# Shaping a nanobody interface against ThiS

The target is the thiamine biosynthesis protein ThiS from Alphaproteobacteria.

Target sequence: MTLISTLGIVVHLLINGKDHDDLPDGLTVATLIAHLGLPERKIAVERNREVVPKSAYAETVLETNDVLEIIHFIGGG

Starting nanobody, numbered sequentially along the chain: DVQLVESGGGLVQPGGSLRLSCAASGFTIGDYYMGWFRQAPGKEREFIGAIFRYSNSVYYEVSEKGRFTISRDNSKNTLYLQMNSLRPEDTAVYYCAALDNRDFSGIFEYWGQGTLVTVSS

Modelled complex:
Amino acid sequence: MTLISTLGIVVHLLINGKDHDDLPDGLTVATLIAHLGLPERKIAVERNREVVPKSAYAETVLETNDVLEIIHFIGGG
Amino acid sequence: DVQLVESGGGLVQPGGSLRLSCAASGFTIGDYYMGWFRQAPGKEREFIGAIFRYSNSVYYEVSEKGRFTISRDNSKNTLYLQMNSLRPEDTAVYYCAALDNRDFSGIFEYWGQGTLVTVSS
């Protein structure tokens, strides 16, 4: 009997072209941003080449081997 | 030997349009976040927007309400900025730039030398 959801499965993500291993299972886009220490404002996210709207950050559960592109902008002077 | 070269700047009347080009060499622009900036005389450099690598998604920083459109042509390794309904306030040197962003810096690494856009009657 295998209880995958209770095994503490680590998630592997490709984020901005860099492998991120040993991430906790159950991360959403919102909690990943916080985990990475990135700001909540002036940020844009693509998951598997699709824009994730900000309203969906908290409900978008990340799966192993997801490809993310995250950019935050230090724009404006 | 990475290089970005902007072109297409010049004198244009208010209400006019202009398309800027940014030709890249030494790297494939589709692998980078590519952005446009501008700097008017005596002002801080202003971020206009950036196109995501691998996709055609664009983030626009300024609330210019669709006057500016960023695009690229990967077959020509060239980034574009289409500027419509130009105003004297758009007078600036326009720069393209490239960002790898693996460390989430948000700081563009490679810069062109710029192309001057003058909007005047």

Every structure here is a computed model, and every effect on binding is predicted from those models rather than measured.

## Across the binding loops

The first mutant, Y33K/S55Y/Y59R/L99I, is predicted to bind far worse than the starting design, our initial reference. In the reference, binder Y33 in CDR1 hydrogen-bonds to target N16 and E69. In CDR2, S55 hydrogen-bonds to target E46 and Y59 rests on target A44, while L99 in CDR3 has no steady partner. The mutant cannot be placed reliably, so no single edit can be blamed.

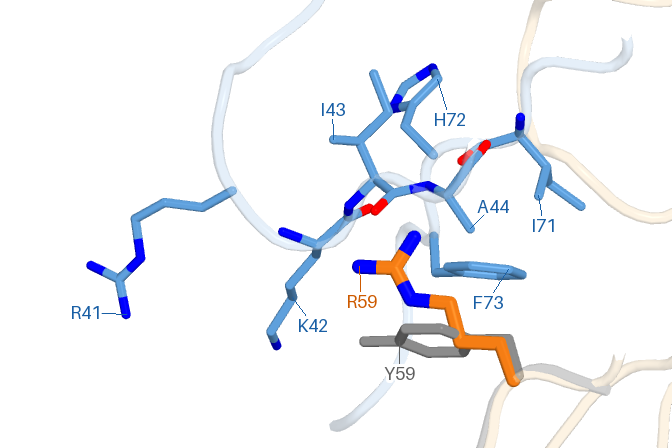
Y59R with the mutant laid onto the reference pose, showing the old side chain in gray, the new one in orange and target residues, including K42, A44 and F73, in blue. Each close-up shows one of several predicted models, with close polar atoms joined by dashes; the description keeps to bonds found in a majority of the models.

E109Q leaves predicted binding essentially unchanged. Neither the acid nor the amide at this CDR3 position holds a contact with the target, and although binder I107 now leans on target I74, the reference stays.

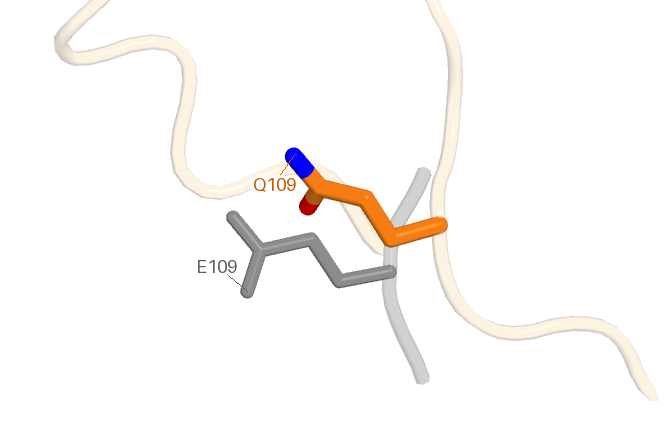
E109Q, with no target residue near enough to be drawn.

With R53H in CDR2, the modelled interface deteriorates. The arginine forms a salt bridge with target E69 and a hydrogen bond to the backbone of target N16. Histidine is shorter and mostly neutral, so it probably cannot replace the charge pair, though there is no trustworthy pose to check this against.

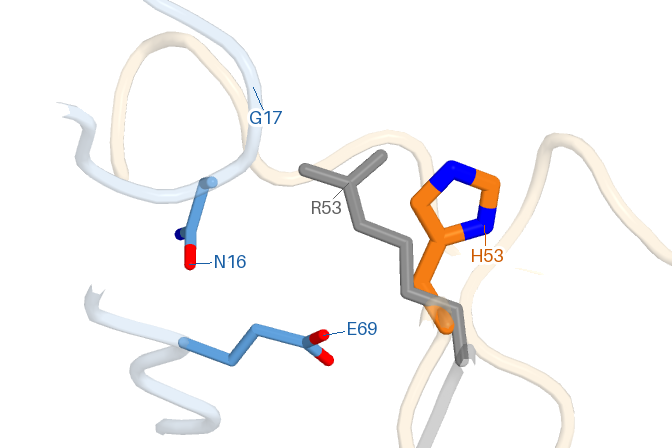
R53H beside target N16, G17 and E69.

Y33N/E109D is predicted to improve binding and becomes the reference. Binder N33 keeps the tyrosine's hydrogen bond to target E69 and its packing against E69 and I71, but gives up the bond to target N16. Binder R53 and F104 also lose contacts with that asparagine, and position 109 remains unengaged. A small polar residue seems sufficient at 33, but the contacts do not explain the gain, and neither edit can claim it alone.

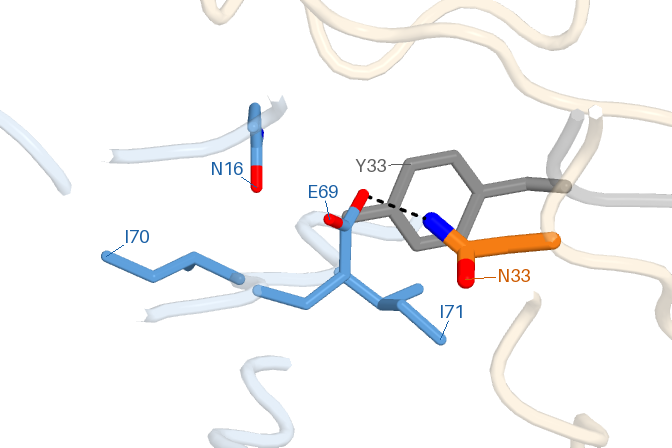
Y33N with target N16, E69, I70 and I71.

## CDR2 and the target's strands

F52S/Y54E is predicted to impair binding. The ring of binder F52 covers target A44, V45, E46, V51, E69 and I71, whereas serine offers only a hydrogen bond to E46. Binder E54 gains a salt bridge with target R49 but sits close to the like charge of target E69. Lost packing and repulsion could both contribute.

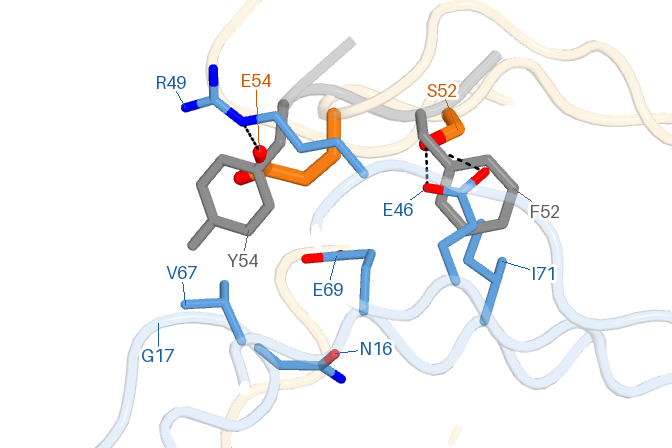
F52S/Y54E among target E46, R49, E69 and I71.

Y54N makes no appreciable difference to predicted binding and is not kept. The backbone hydrogen bond from this position to target R49 survives, while the ring's packing against target R49 and E69 disappears. The ring therefore looks dispensable, although new contacts elsewhere, such as binder Y59 with target K54, may compensate.

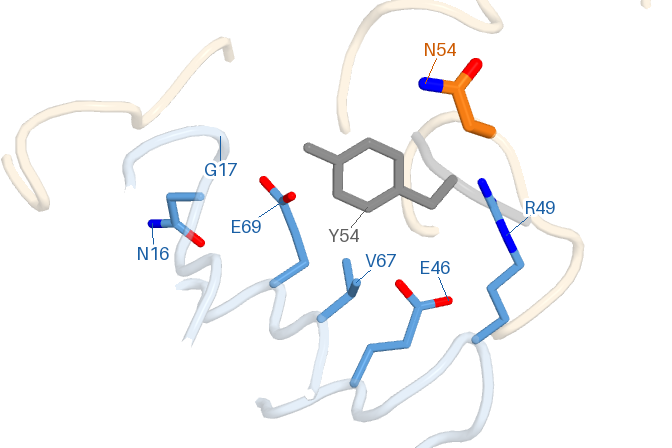
Y54N near target E46, R49 and E69.

Y54R is predicted to bind better and is carried forward. The arginine only grazes target R49, losing the earlier hydrogen bond and packing, while binder S57 settles against target E46. Direct contacts hardly account for the gain. One possibility is that a positive charge suits a neighbourhood containing the target's acidic E46 and E69.

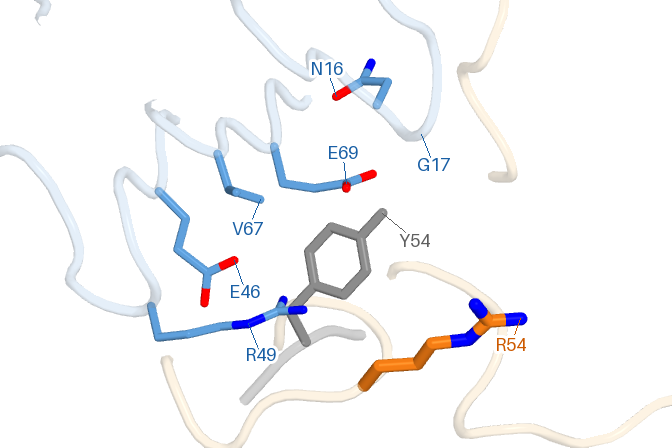
Y54R near target E46, R49 and E69.

## The apolar surface around target L38, I71 and F73

The modelled interface improves with G30S/S105D/I107W/D109Q, and all four edits enter the reference. Where binder I107 had no steady contact, W107 lies against target L38, I71 and H72, and binder Q109 now reaches target I74. Binder S30 and D105 have no lasting partners, and CDR3 gives up hydrogen bonds to the backbone of target I70 and I74. Burial of the broad indole ring is a plausible source of the gain, but it is not tested separately.

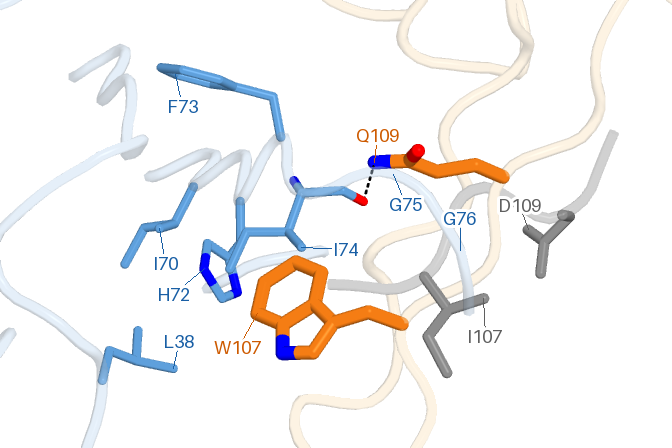
I107W and D109Q with target L38, H72, F73 and I74.

Y59V is predicted to bind worse. The tyrosine spans target A44 and F73, while valine keeps A44 and trades F73 for V51. Nearby, binder S57 loses its hydrogen bonds to target E46 and the backbone of R49. The larger ring may both cover the target's F73 and help seat this stretch of CDR2.

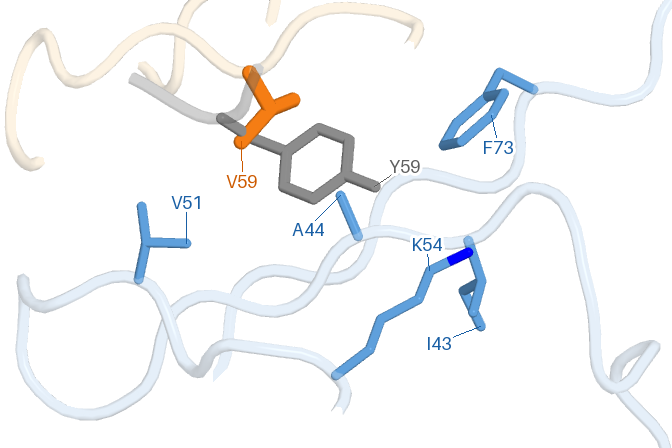
Y59V with target A44, V51, K54 and F73.

For F52Y/R54E/Y59F/Q109R, the modelled interface deteriorates sharply. No dependable pose emerges, so any explanation is tentative. The edits add a hydroxyl to the closely packed binder F52, remove one from Y59, reverse the charge at 54 and put a charge where Q109 meets target I74. Their effects cannot be separated.

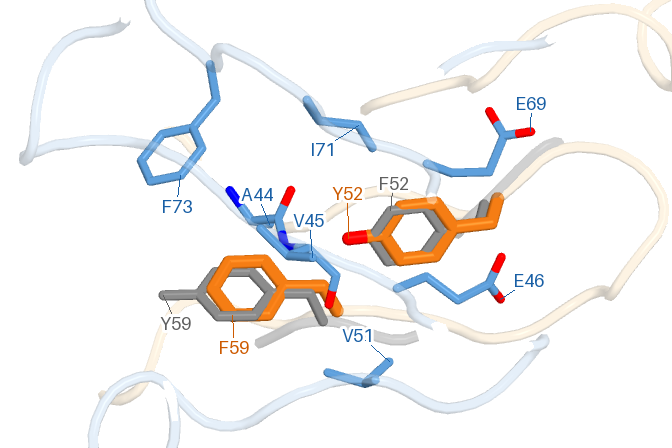
F52Y and Y59F with target A44, E46, I71 and F73.

A50S/S55D is predicted to impair binding severely. Binder position 50 just brushes target I71 with either side chain. At 55, however, a serine that hydrogen-bonds to target E46 becomes a carboxylate close to that same acid, making repulsion the likeliest cause. Binder W107 also slips off target L38 and I71, and a new salt bridge between binder D103 and target K18 does not make up the difference.

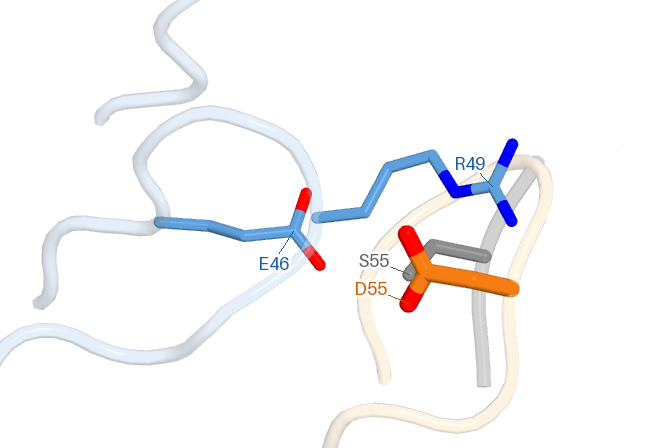
S55D beside target E46 and R49.

N33Y/W107I, which restores two starting residues, is predicted to bind much worse. Binder Y33 regains its hydrogen bond to target N16, but I107 touches only target I74 in place of L38, I71 and H72, and binder F52 loses target V51. CDR3 also recovers hydrogen bonds to target I70 and H72. This suggests that extra hydrogen bonds need not repay lost packing, although the two edits remain entangled.

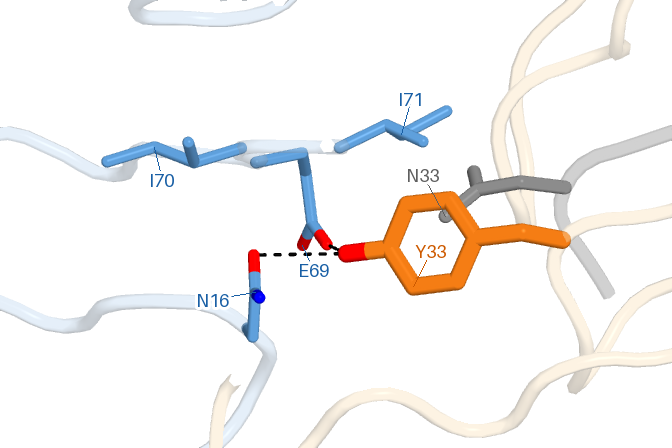
N33Y with target N16, E69, I70 and I71.

## The CDR2 and CDR3 sides of the interface

S55Y/F108W is predicted to bind about as well as the reference, which stays in place. Binder Y55 exchanges the hydrogen bond to target E46 for packing against E46, N48 and R49. Binder W108 gains a hydrogen bond to the backbone of target H72, while its neighbour W107 lets go of target L38, I71 and H72. Gains and losses may simply cancel.

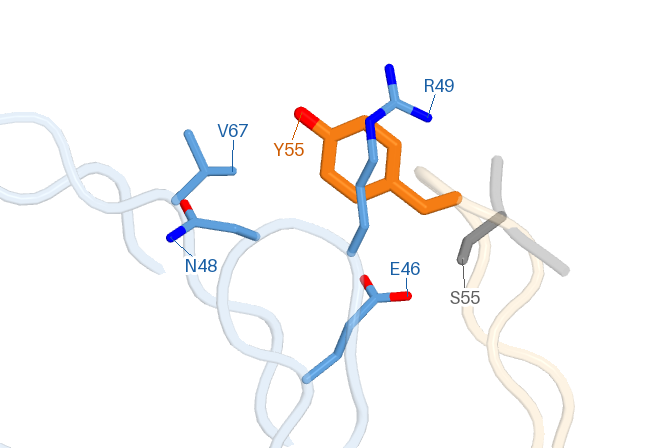
S55Y with target E46, N48, R49 and V67.

With N101M/Q109R, the modelled interface deteriorates greatly. Binder N101 lies against target I71 and bonds through its backbone to target N16, whereas methionine only skims N16. Binder R109 loses the glutamine's contact with target I74. Binder S57 also parts from target E46, and F104 from target L36, so the disturbance appears to spread beyond the edited positions.

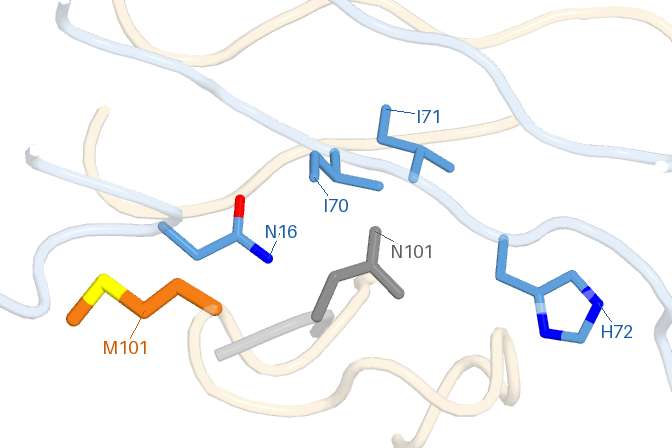
N101M with target N16, I70, I71 and H72.

F52P is predicted to bind far worse. Proline removes the ring that stretches across the target's strands from A44 to I71, and the modelling finds no convincing placement for the mutant. Lost packing is a likely cause, perhaps compounded by proline's constraint on the CDR2 backbone.

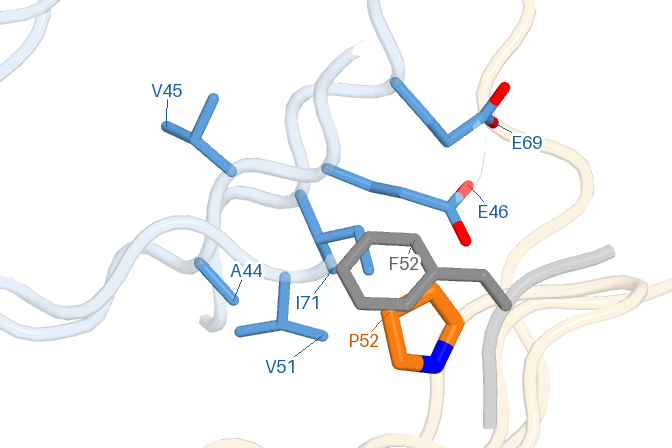
F52P with target A44, V45, E46, V51, E69 and I71.

S55K/F104K is predicted to impair binding heavily. Binder K55 lies against target R49 instead of bonding to E46, so an opposite charge does not guarantee a salt bridge. Binder F104 had covered target L36 and L38, whereas K104 finds no stable contact, as might be expected of a charged residue offered a pair of leucines. The whole pose shifts, and binder N101 loses its backbone bond to target N16.

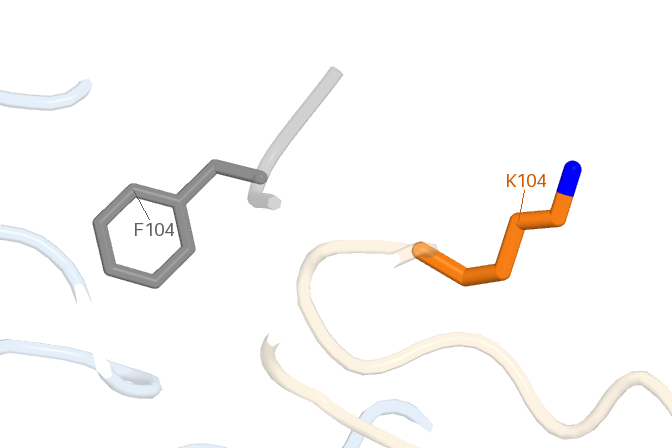
F104K with the old binder laid onto the new pose and no target residue close enough to be drawn.

The mutant R54Y/N56D/D105S/W107I is predicted to bind much worse. Binder Y54 recovers its backbone bond to target R49, D56 stays unengaged, and S105 lightly touches target H72 and I74. Binder I107 replaces none of the tryptophan's packing against target L38, I71 and H72. That loss and the removal of the favourable R54 are both reasonable suspects.

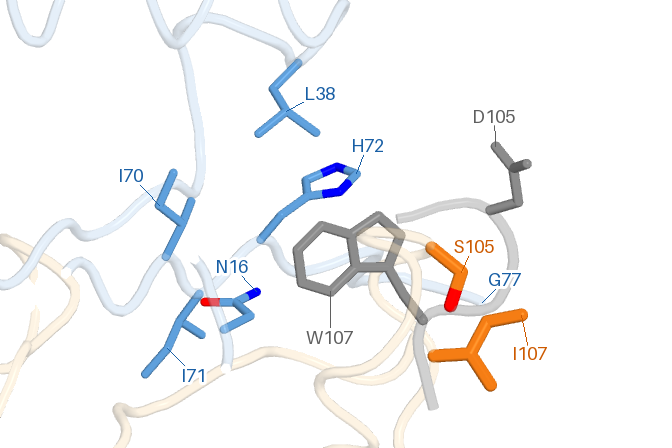
W107I and D105S with target L38, I70, I71 and H72.

S57T/R102K is predicted to impair binding. Binder T57 keeps the serine's hydrogen bonds to target E46 and the R49 backbone, and adds contact with target E50. Binder K102 loses only glancing contacts with target N16 and K18. The cost may be indirect, since binder F52 comes away from target V51, and W107 from target L38 and I71.

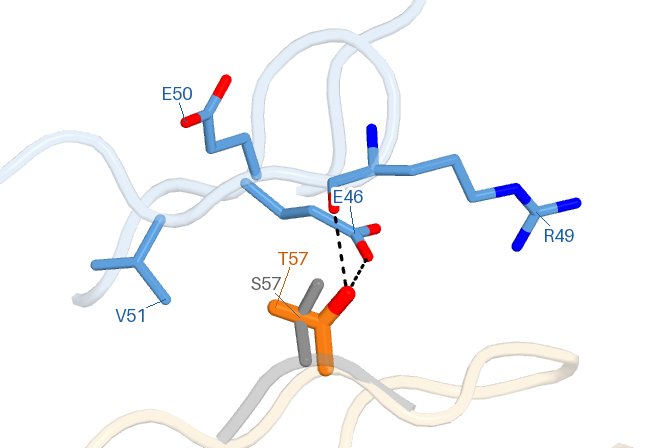
S57T with target E46, R49, E50 and V51.

With F52M/R54Y, the modelled interface deteriorates severely. Methionine retains target E46 and I71 but leaves A44, V45, V51 and E69. Binder Y54 rests on target E69, and W107 loses target I71. A flexible chain seems a poor substitute for the flat ring at 52, though undoing Y54R probably contributes as well.

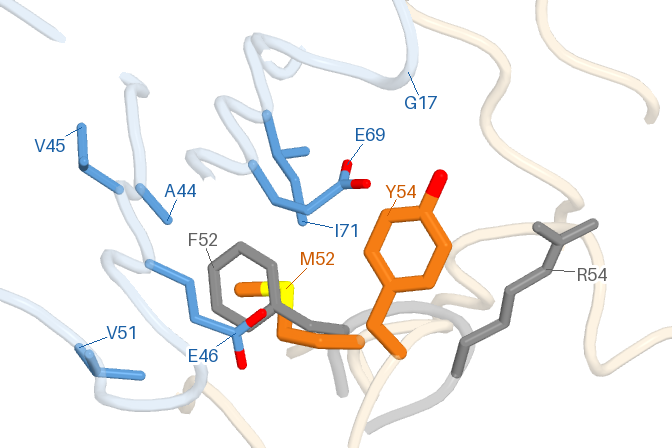
F52M/R54Y with target A44, V45, E46, V51, E69 and I71.

## The whole interface

The best design of the run carries G30S/Y33N/Y54R/S105D/I107W/E109Q relative to the start. It is predicted to bind far better than the starting nanobody, with moderate confidence in the modelled interface.

Final sequence: DVQLVESGGGLVQPGGSLRLSCAASGFTISDYNMGWFRQAPGKEREFIGAIFRRSNSVYYEVSEKGRFTISRDNSKNTLYLQMNSLRPEDTAVYYCAALDNRDFDGWFQYWGQGTLVTVSS

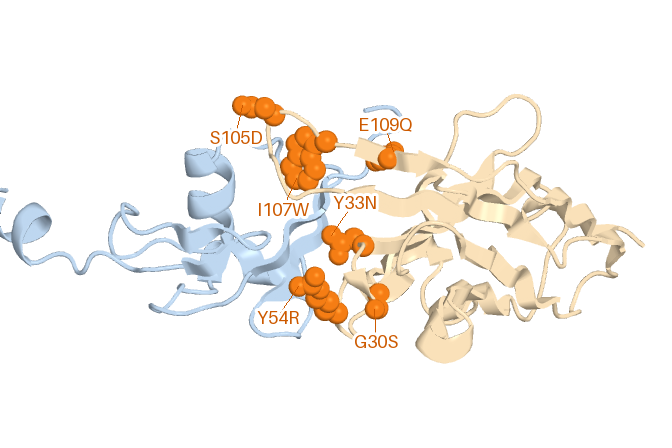
The final complex, with the target in pale blue, the binder in pale orange and side chains that differ from the start as orange spheres.

The predictions favor a binder that lays aromatic rings over the target's apolar surfaces. Binder F52 covers the strands around target A44 and I71, and every mutant replacing it fares worse. Binder Y59 joins framework F37 and F47 around target F73. In CDR3, F104 covers target L36 and L38, and W107 spans target L38, I71 and H72, although evidence for these two comes only from combined edits.

Around the target's acids, the predictions favor hydrogen-bond donors and well-placed positive charge: binder N33 and R53 at target E69, S55 and S57 at target E46, and arginine at 54 despite its scant direct contact. Tyrosine at 55 is tolerated in one combination. Binder N101 and Q109 complete the interface at target N16 and I74.

The models argue against putting acids beside target E46 or E69, offering lysine to the target's leucine patch, replacing binder R53 with histidine, or shrinking the aromatic side chains at 52, 59 and 107. Even conservative edits deserve a check across the whole modelled interface, because they can keep their own contacts while packing is lost in another loop.